The target is FlgN, a flagellar protein from Dyella, and the sequence used here may be just one domain of it. Its binding site lies across helices and mixes nonpolar side chains with charged and polar ones.

Target sequence: MLKRALEDLDSELAAYRKLSGMLDEQFQTAKRLDTTSLVQVGDAIAQEVARLDQRRRARMQLLHVATTLANRLPAAKSKLARQALEKRCAELKQLAMQCKASTLRNGQLLASQYDIMQRVLRGEQHTYAPG

The starting design, a 94-residue minibinder: MKKLRKAVKKFEKAVDKGKDFDDIKKEFKKVQKAAKEELEELEDEDDDDDDDDDDDDFDNMSPAEKIIYVSDLLLFETLLFLFVRNKHIAKQLQ

Modelled complex:
């Protein structure tokens, strides 16, 4: 049970690292104004977030059981087990916050590009029709 | 806690159904409010009662575990909303 919880946490960490890579791809795609790829990458990212949410929920149940079992171990082993679980949970939080920051960065770029496009369109609306 | 879970369920349903972004944003704001209120109540209680050796089964998340659960939930729902927002903006660029 404890070993399974640590393995599940490590798999979830890997999934967050994958998401981080997809967020970097989204950023580069936005910088190029590749709008078709932006939608496709956005859909893929949303799917990964949904999968991560399912893993997170399953992990919380498993983690509660694992913590209970760790507390029943002899004191030295109990401390080591608790530290291993806590370390991985801290890393998960760090990666999730990092992914949140990357998503915010991407949104700020997209919003800036949208504002620029809207100013161009309003300028064209004030210009006479072609001809 | 039940208020927070209801808000999350409504928000996630709005996302899944592809509702208007303004509606999704309104539902997300309700999630943020409910989560912040829950964290404030838990933090006030936890300052007085920080006991990590809960051996009781069932409804026995420690106060610290409850704070972690709510914080983790809010972080994840925020991430989901930000992805939906980015997708919405990206579609407007087309």
């Amino acid at each position: 049970m404890l070993k399974r919880a640590l393995e599940d946490l490590d798999s979830e960490l890997a999934a967050y690292r994958k998401l981080s890579g997809m967020l970097d791809e989204q950023f580069q795609t936005a910088k190029r104004l590749d709008t078709t790829s932006l939608v496709q990458v956005g859909d893929a990212i949303a799917q990964e977030v949904a999968r991560l949410d399912q893993r997170r929920r399953a992990r919380m149940q498993l983690l509660h059981v694992a913590t209970t079992l760790a507390n029943r171990l002899p004191a030295a082993k109990s401390k080591l087990a608790r530290q291993a679980l806590e370390k991985r949970c801290a890393e998960l939080k760090q990666l999730a916050m990092q992914c949140k920051a990357s998503t915010l960065r991407n949104g700020q770029l997209l919003a800036s590009q949208y504002d620029i496009m809207q100013r161009v369109l309003r300028g064209e609306q004030h210009t006479y029709a072609p001809g | 806690m039940k208020k927070l879970r209801k808000a999350v369920k409504k928000f996630e349903k709005a996302v899944d159904k592809g509702k208007d972004f303004d509606d999704i944003k309104k539902e997300f704001k309700k999630v943020q409010k409910a989560a912040k209120e829950e964290l404030e109540e838990l933090e006030d209680e936890d300052d007085d009662d920080d006991d990590d050796d809960d051996d009781d089964d069932f409804d026995n998340m420690s106060p610290a575990e409850k704070i972690i659960y709510v914080s983790d939930l809010l972080l994840f729902e925020t991430l989901l909303f930000l992805f939906v927002r980015n997708k919405h903006i990206a579609k407007q660029l087309q």

All structures and binding outcomes here are computed, not measured. The binder meets the target mainly through its third helix, and each step mutates the working design, the best one so far.

We begin with E65Q and D72E, which are predicted to weaken binding. In the third helix, Gln65 gains a hydrogen bond to the target's Thr67. Glu72 keeps the salt bridge to target Arg59 but trades packing on Arg56 for packing and hydrogen bonding with Tyr16. Packing is also lost at binder positions 80, 90 and 93, which may outweigh the new bonds. Neither mutation is kept.

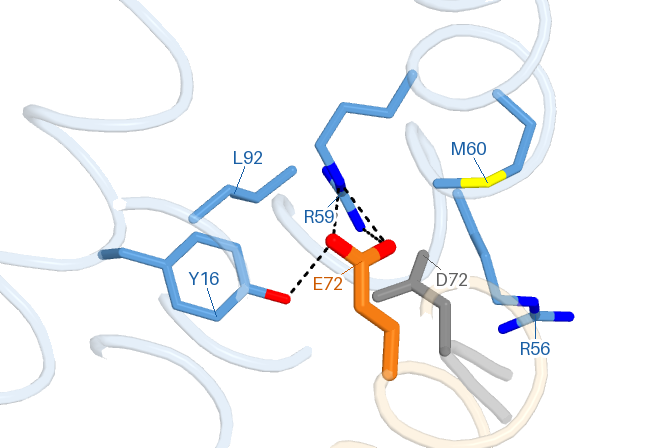
D72E near target Tyr16, Arg56 and Arg59, with the old side chain gray, the new one orange and target residues blue. In every panel, a dashed line is a polar contact in that particular model; only those that persist from model to model count as bonds in the text.

Variant L73F is modelled as affinity-lowering. Leu73, in the same helix, only grazes the target's Arg56, whereas phenylalanine rests against it. Meanwhile the binder's Leu80 loses target Val49, so the ring may gain its contact at a neighbor's expense. Leucine stays.

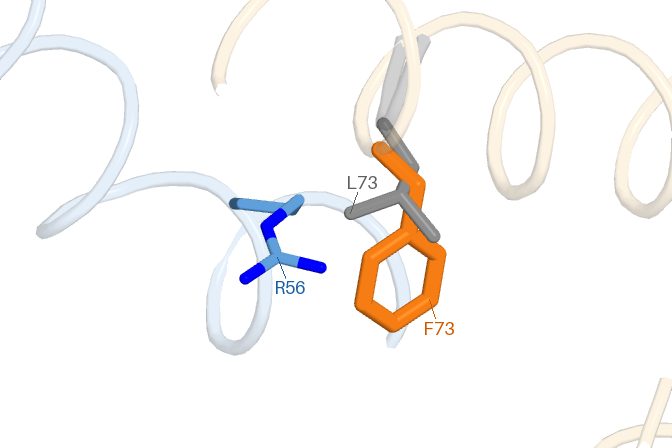
L73F beside target Arg56, with the old binder laid onto the new pose.

Introduced into this binder, F83E is a predicted setback. Phe83 sits in a largely nonpolar patch formed by the target's Leu19, Leu23, Ile45, Val49 and Thr103. Glutamate touches Ile45 and Ala46 and hydrogen-bonds to Gln26, but that probably cannot repay the cost of putting a charge there. The binder's Glu12 also loses its salt bridge to target Arg57, and the mutation is dropped.

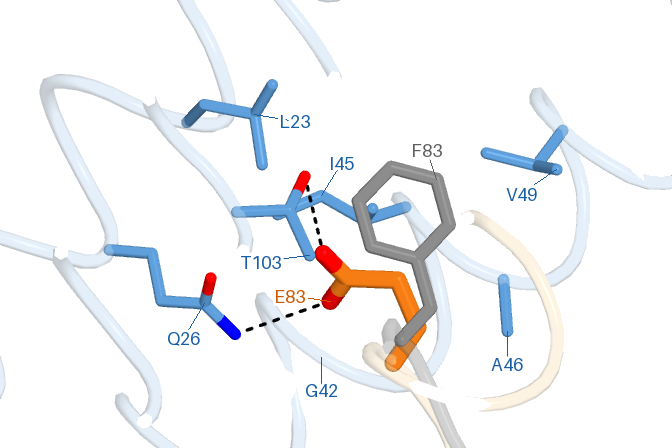
F83E among target Leu23, Gln26, Ile45, Ala46 and Val49.

Pairing D57L with K91R gives a computed loss in affinity. In the binder's loop, leucine packs on the target's His64, which aspartate hardly reached. In the third helix, Arg91 fails to hold the contact Lys91 had with target Val39, and packing thins at binder positions 76, 78 and 89. The pair is discarded, with no way to divide the blame.

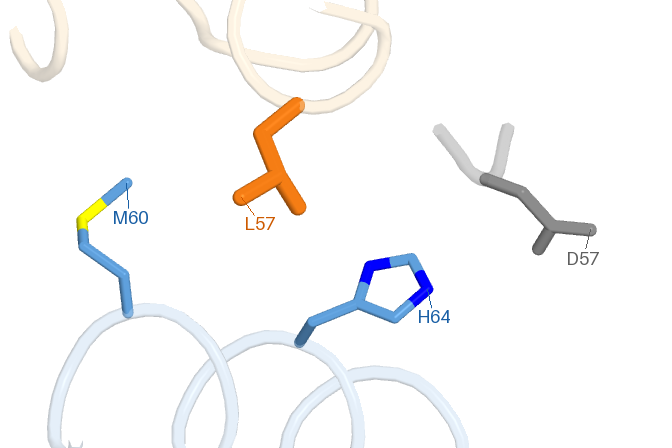
D57L near target Met60 and His64, with the old binder laid onto the new pose.

With L93Y, predicted binding moves downward. Leu93, at the end of the third helix, lies against the target's Gln113, Tyr114 and Met117. The variant cannot be placed reliably on the target, so there are no new contacts to read. Tyrosine may be too bulky here, and it is not kept.

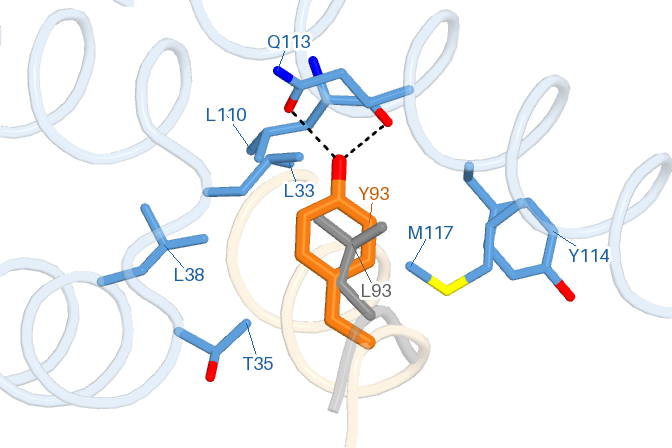
L93Y with target Leu110, Gln113, Tyr114 and Met117.

In the L80K variant, modelled recognition of the target is better. Leu80 packs on the target's Val49, while lysine lies along Asp53 and forms a salt bridge with it. A positive charge plausibly suits a spot where the binder's Glu12 and Glu77 both crowd that aspartate, even with target Arg57 nearby. L80K enters the working design.

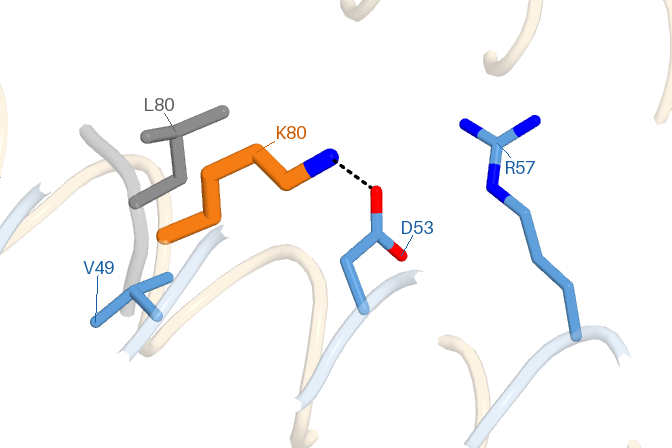
L80K with target Val49, Asp53 and Arg57.

The expectation for L79Y with N86D is much weaker binding. Leu79 packs on the target's Cys99 and Lys100, while Asn86 hydrogen-bonds to the backbone of target Thr103 and touches Leu110. The variant has no trustworthy bound structure. Tyrosine adds bulk and aspartate lacks asparagine's hydrogen-bond donor, so either could be responsible. Both are dropped.

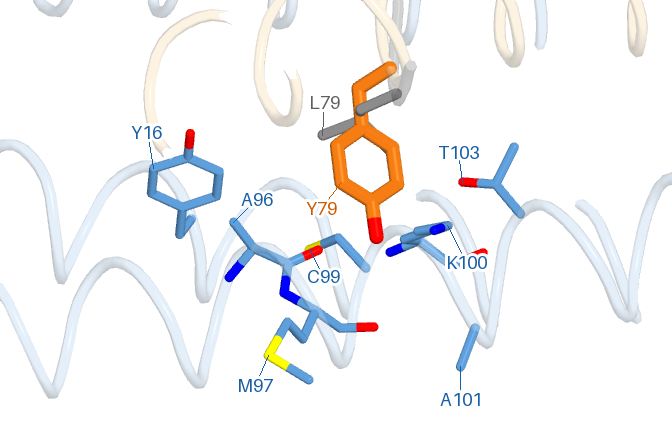
L79Y near target Ala96, Cys99 and Lys100, with the variant laid onto the earlier design's pose.

The variant carrying E45G and Q92K is modelled as affinity-enhancing. Binder position 45 is in a loop and makes no lasting target contact either way, and Lys92 packs on the target's Tyr114 as glutamine did. The contacts do not explain the gain, but both mutations are carried forward.

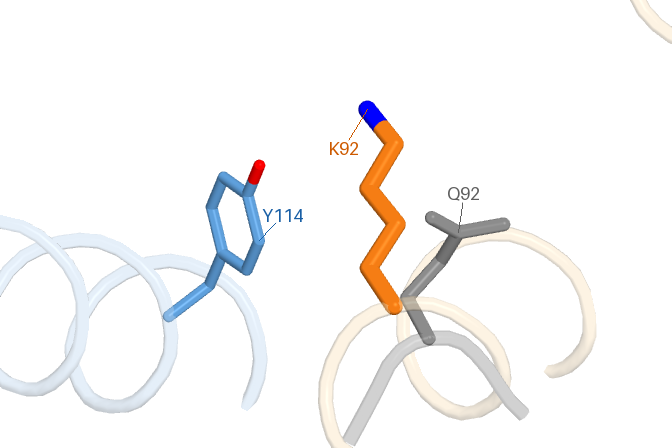
Q92K beside target Tyr114.

Introduced together, D57L and E77M are a predicted improvement. The binder's Leu57 reaches target Gln61 and His64, where aspartate had no stable contact. Glu77 pairs with the target's Arg56 but also sits close to its Asp53, and methionine merely brushes them. Relieving that repulsion may be worth the lost salt bridge, though neither mutation is isolated. Both join the working design.

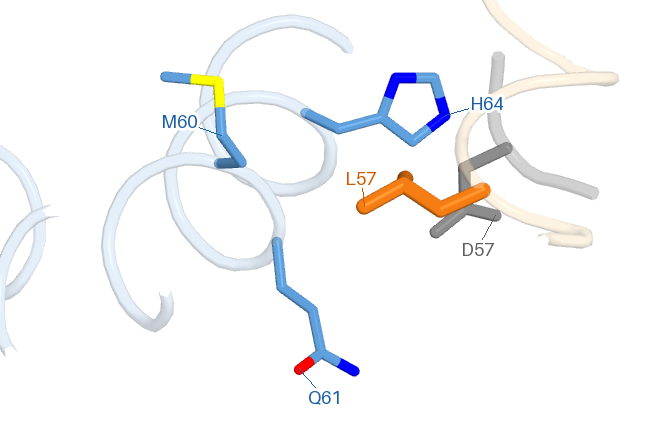
D57L with target Met60, Gln61 and His64.

Variant L57E shows essentially no change in computed affinity. Glutamate gives up the target's His64 and only skims Gln61. This suggests that the leucine's packing matters little, and points indirectly to E77M in the previous step. Leu57 remains.

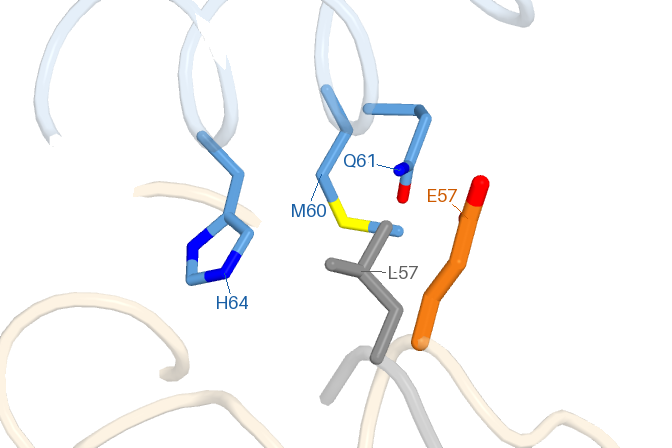
L57E with target Met60, Gln61 and His64.

With K80M, predicted binding stays about level. Methionine loses both the salt bridge to the target's Asp53 and the repulsion from its Arg57, while the binder's Met61 picks up target Met60. These effects may cancel, or the positive charge may matter less now that Glu77 is gone. Lys80 stays, though its salt bridge looks dispensable.

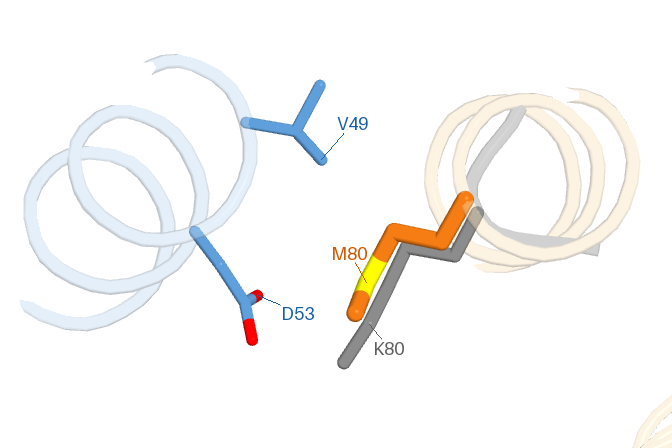
K80M with target Val49 and Asp53.

In the variant with M77Q and F83W, modelled recognition is far poorer. Gln77 loses methionine's faint contacts, and Trp83 touches the same target residues as phenylalanine. The contacts leave so large a drop unexplained, although the bigger ring may crowd the patch. Neither mutation is kept.

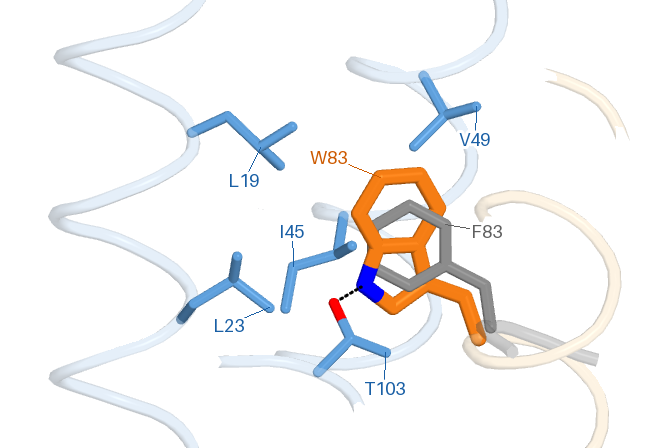
F83W among target Leu19, Leu23, Ile45, Val49 and Thr103.

The forecast for Y69W with L93Y is weaker binding. Trp69 rests on the target's Met60 just as tyrosine did. Tyr93 leaves Gln113, spreads over target Thr35, Leu110, Tyr114 and Met117, and hydrogen-bonds to the backbone of Leu110 and Tyr114. More contact need not mean a better fit, and L93Y also fared worse alone. The pair is dropped.

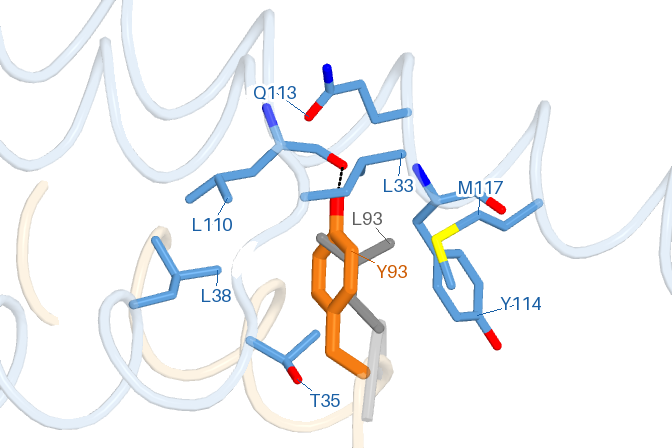
L93Y among target Thr35, Leu110, Tyr114 and Met117.

The combination of F76T and L93F is modelled as strongly affinity-lowering. Phe76 covers the target's Val49, Leu52, Asp53 and Arg56, a surface the small threonine scarcely reaches. Phe93 keeps target Tyr114 and exchanges Gln113 for Met117. Lost packing at binder position 76 is a likely cause, but another ring at 93 may contribute. Both are discarded.

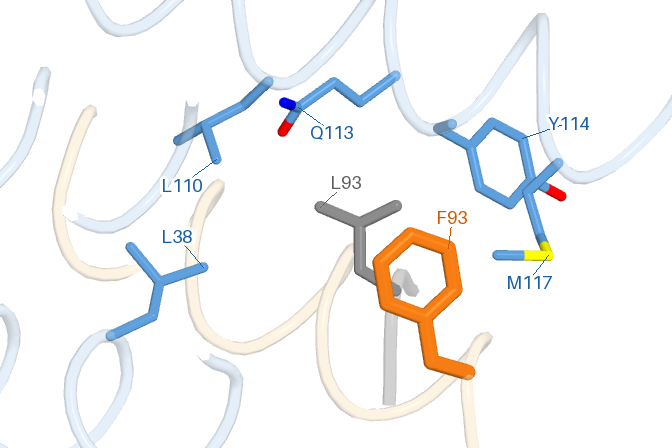
L93F with target Gln113, Tyr114 and Met117.

Introduced into the working design, E65D and F83Y are a roughly neutral change for predicted binding. Asp65 loses marginal contacts with the target's His64 and Thr67. Tyr83 keeps target Ile45 and adds Ala46 but leaves the rest of the patch, hinting that phenylalanine's broad reach is not essential. The working design is unchanged.

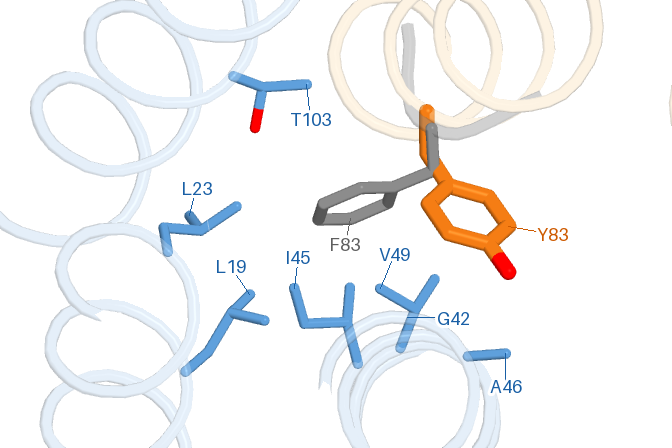
F83Y with target Leu19, Leu23, Ile45, Ala46 and Val49.

Combining M77L with L79Y gives a large computed loss in affinity. Leu77 has no persistent target contact, while Tyr79 adds the target's Tyr16 and Ala96 to Cys99 and Lys100. Both variants containing Tyr79 fare much worse, which suggests crowding, but it is never tested alone. The pair is not kept.

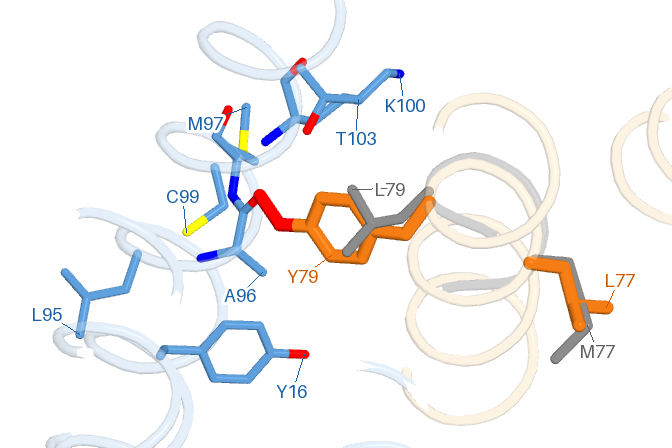
L79Y and M77L, with target Tyr16, Ala96, Cys99 and Lys100.

With F83V, predicted binding moves upward. Valine packs only on the target's Ile45 and Ala46. Elsewhere, the binder's Asp72 gains a salt bridge to target Lys93, and its Gln94 reaches target Val39. Glutamate and tyrosine touch Ile45 and Ala46 too, so the benefit probably comes from being both small and nonpolar, which may let the helix settle better. F83V is kept.

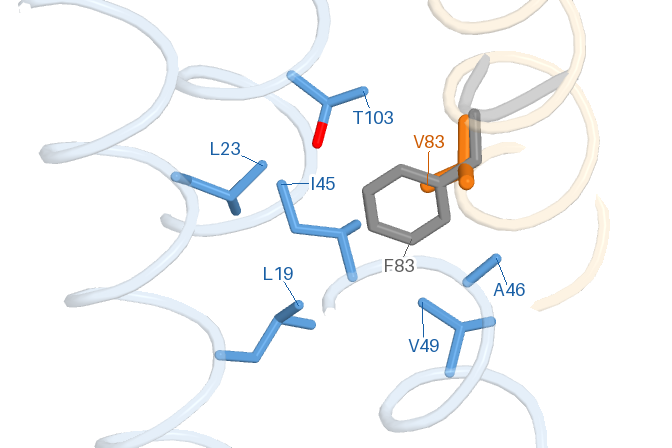
F83V with target Leu19, Leu23, Ile45, Ala46 and Val49.

The best design overall carries E45G, D57L, E77M, L80K, F83V and Q92K. It is predicted to bind far better than the start, with a confidently modelled interface.

Final sequence: MKKLRKAVKKFEKAVDKGKDFDDIKKEFKKVQKAAKEELEELEDGDDDDDDDDDDDLFDNMSPAEKIIYVSDLLLFMTLKFLVVRNKHIAKKLQ

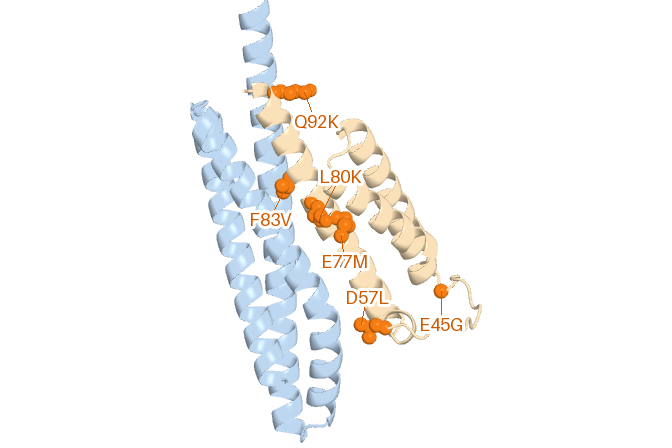
The final complex, with the target pale blue, the binder pale orange and side chains that differ from the start as orange spheres.

For this target, the predictions favor a helix with a nonpolar face of well-matched side chains. On the binder, that means phenylalanine at 76 over target Val49 and Leu52, leucine at 79 against Cys99, compact valine at 83 on Ile45 and Ala46, and leucine at 93 beside Tyr114 and Met117. The binder's Leu75, Leu82 and Ile89 extend this face, Asn86 bonds to the target backbone and Lys87 pairs with target Asp43, though none is tested alone.

Near the target's Asp53, the predictions favor methionine at binder position 77 and lysine or methionine at 80, while loop position 57 accepts leucine or glutamate. They disfavor a negative charge at 83 and aromatic rings at 73 or 93. On the weaker evidence of paired mutations, they also argue against tyrosine at 79, tryptophan at 83 and a small side chain at 76.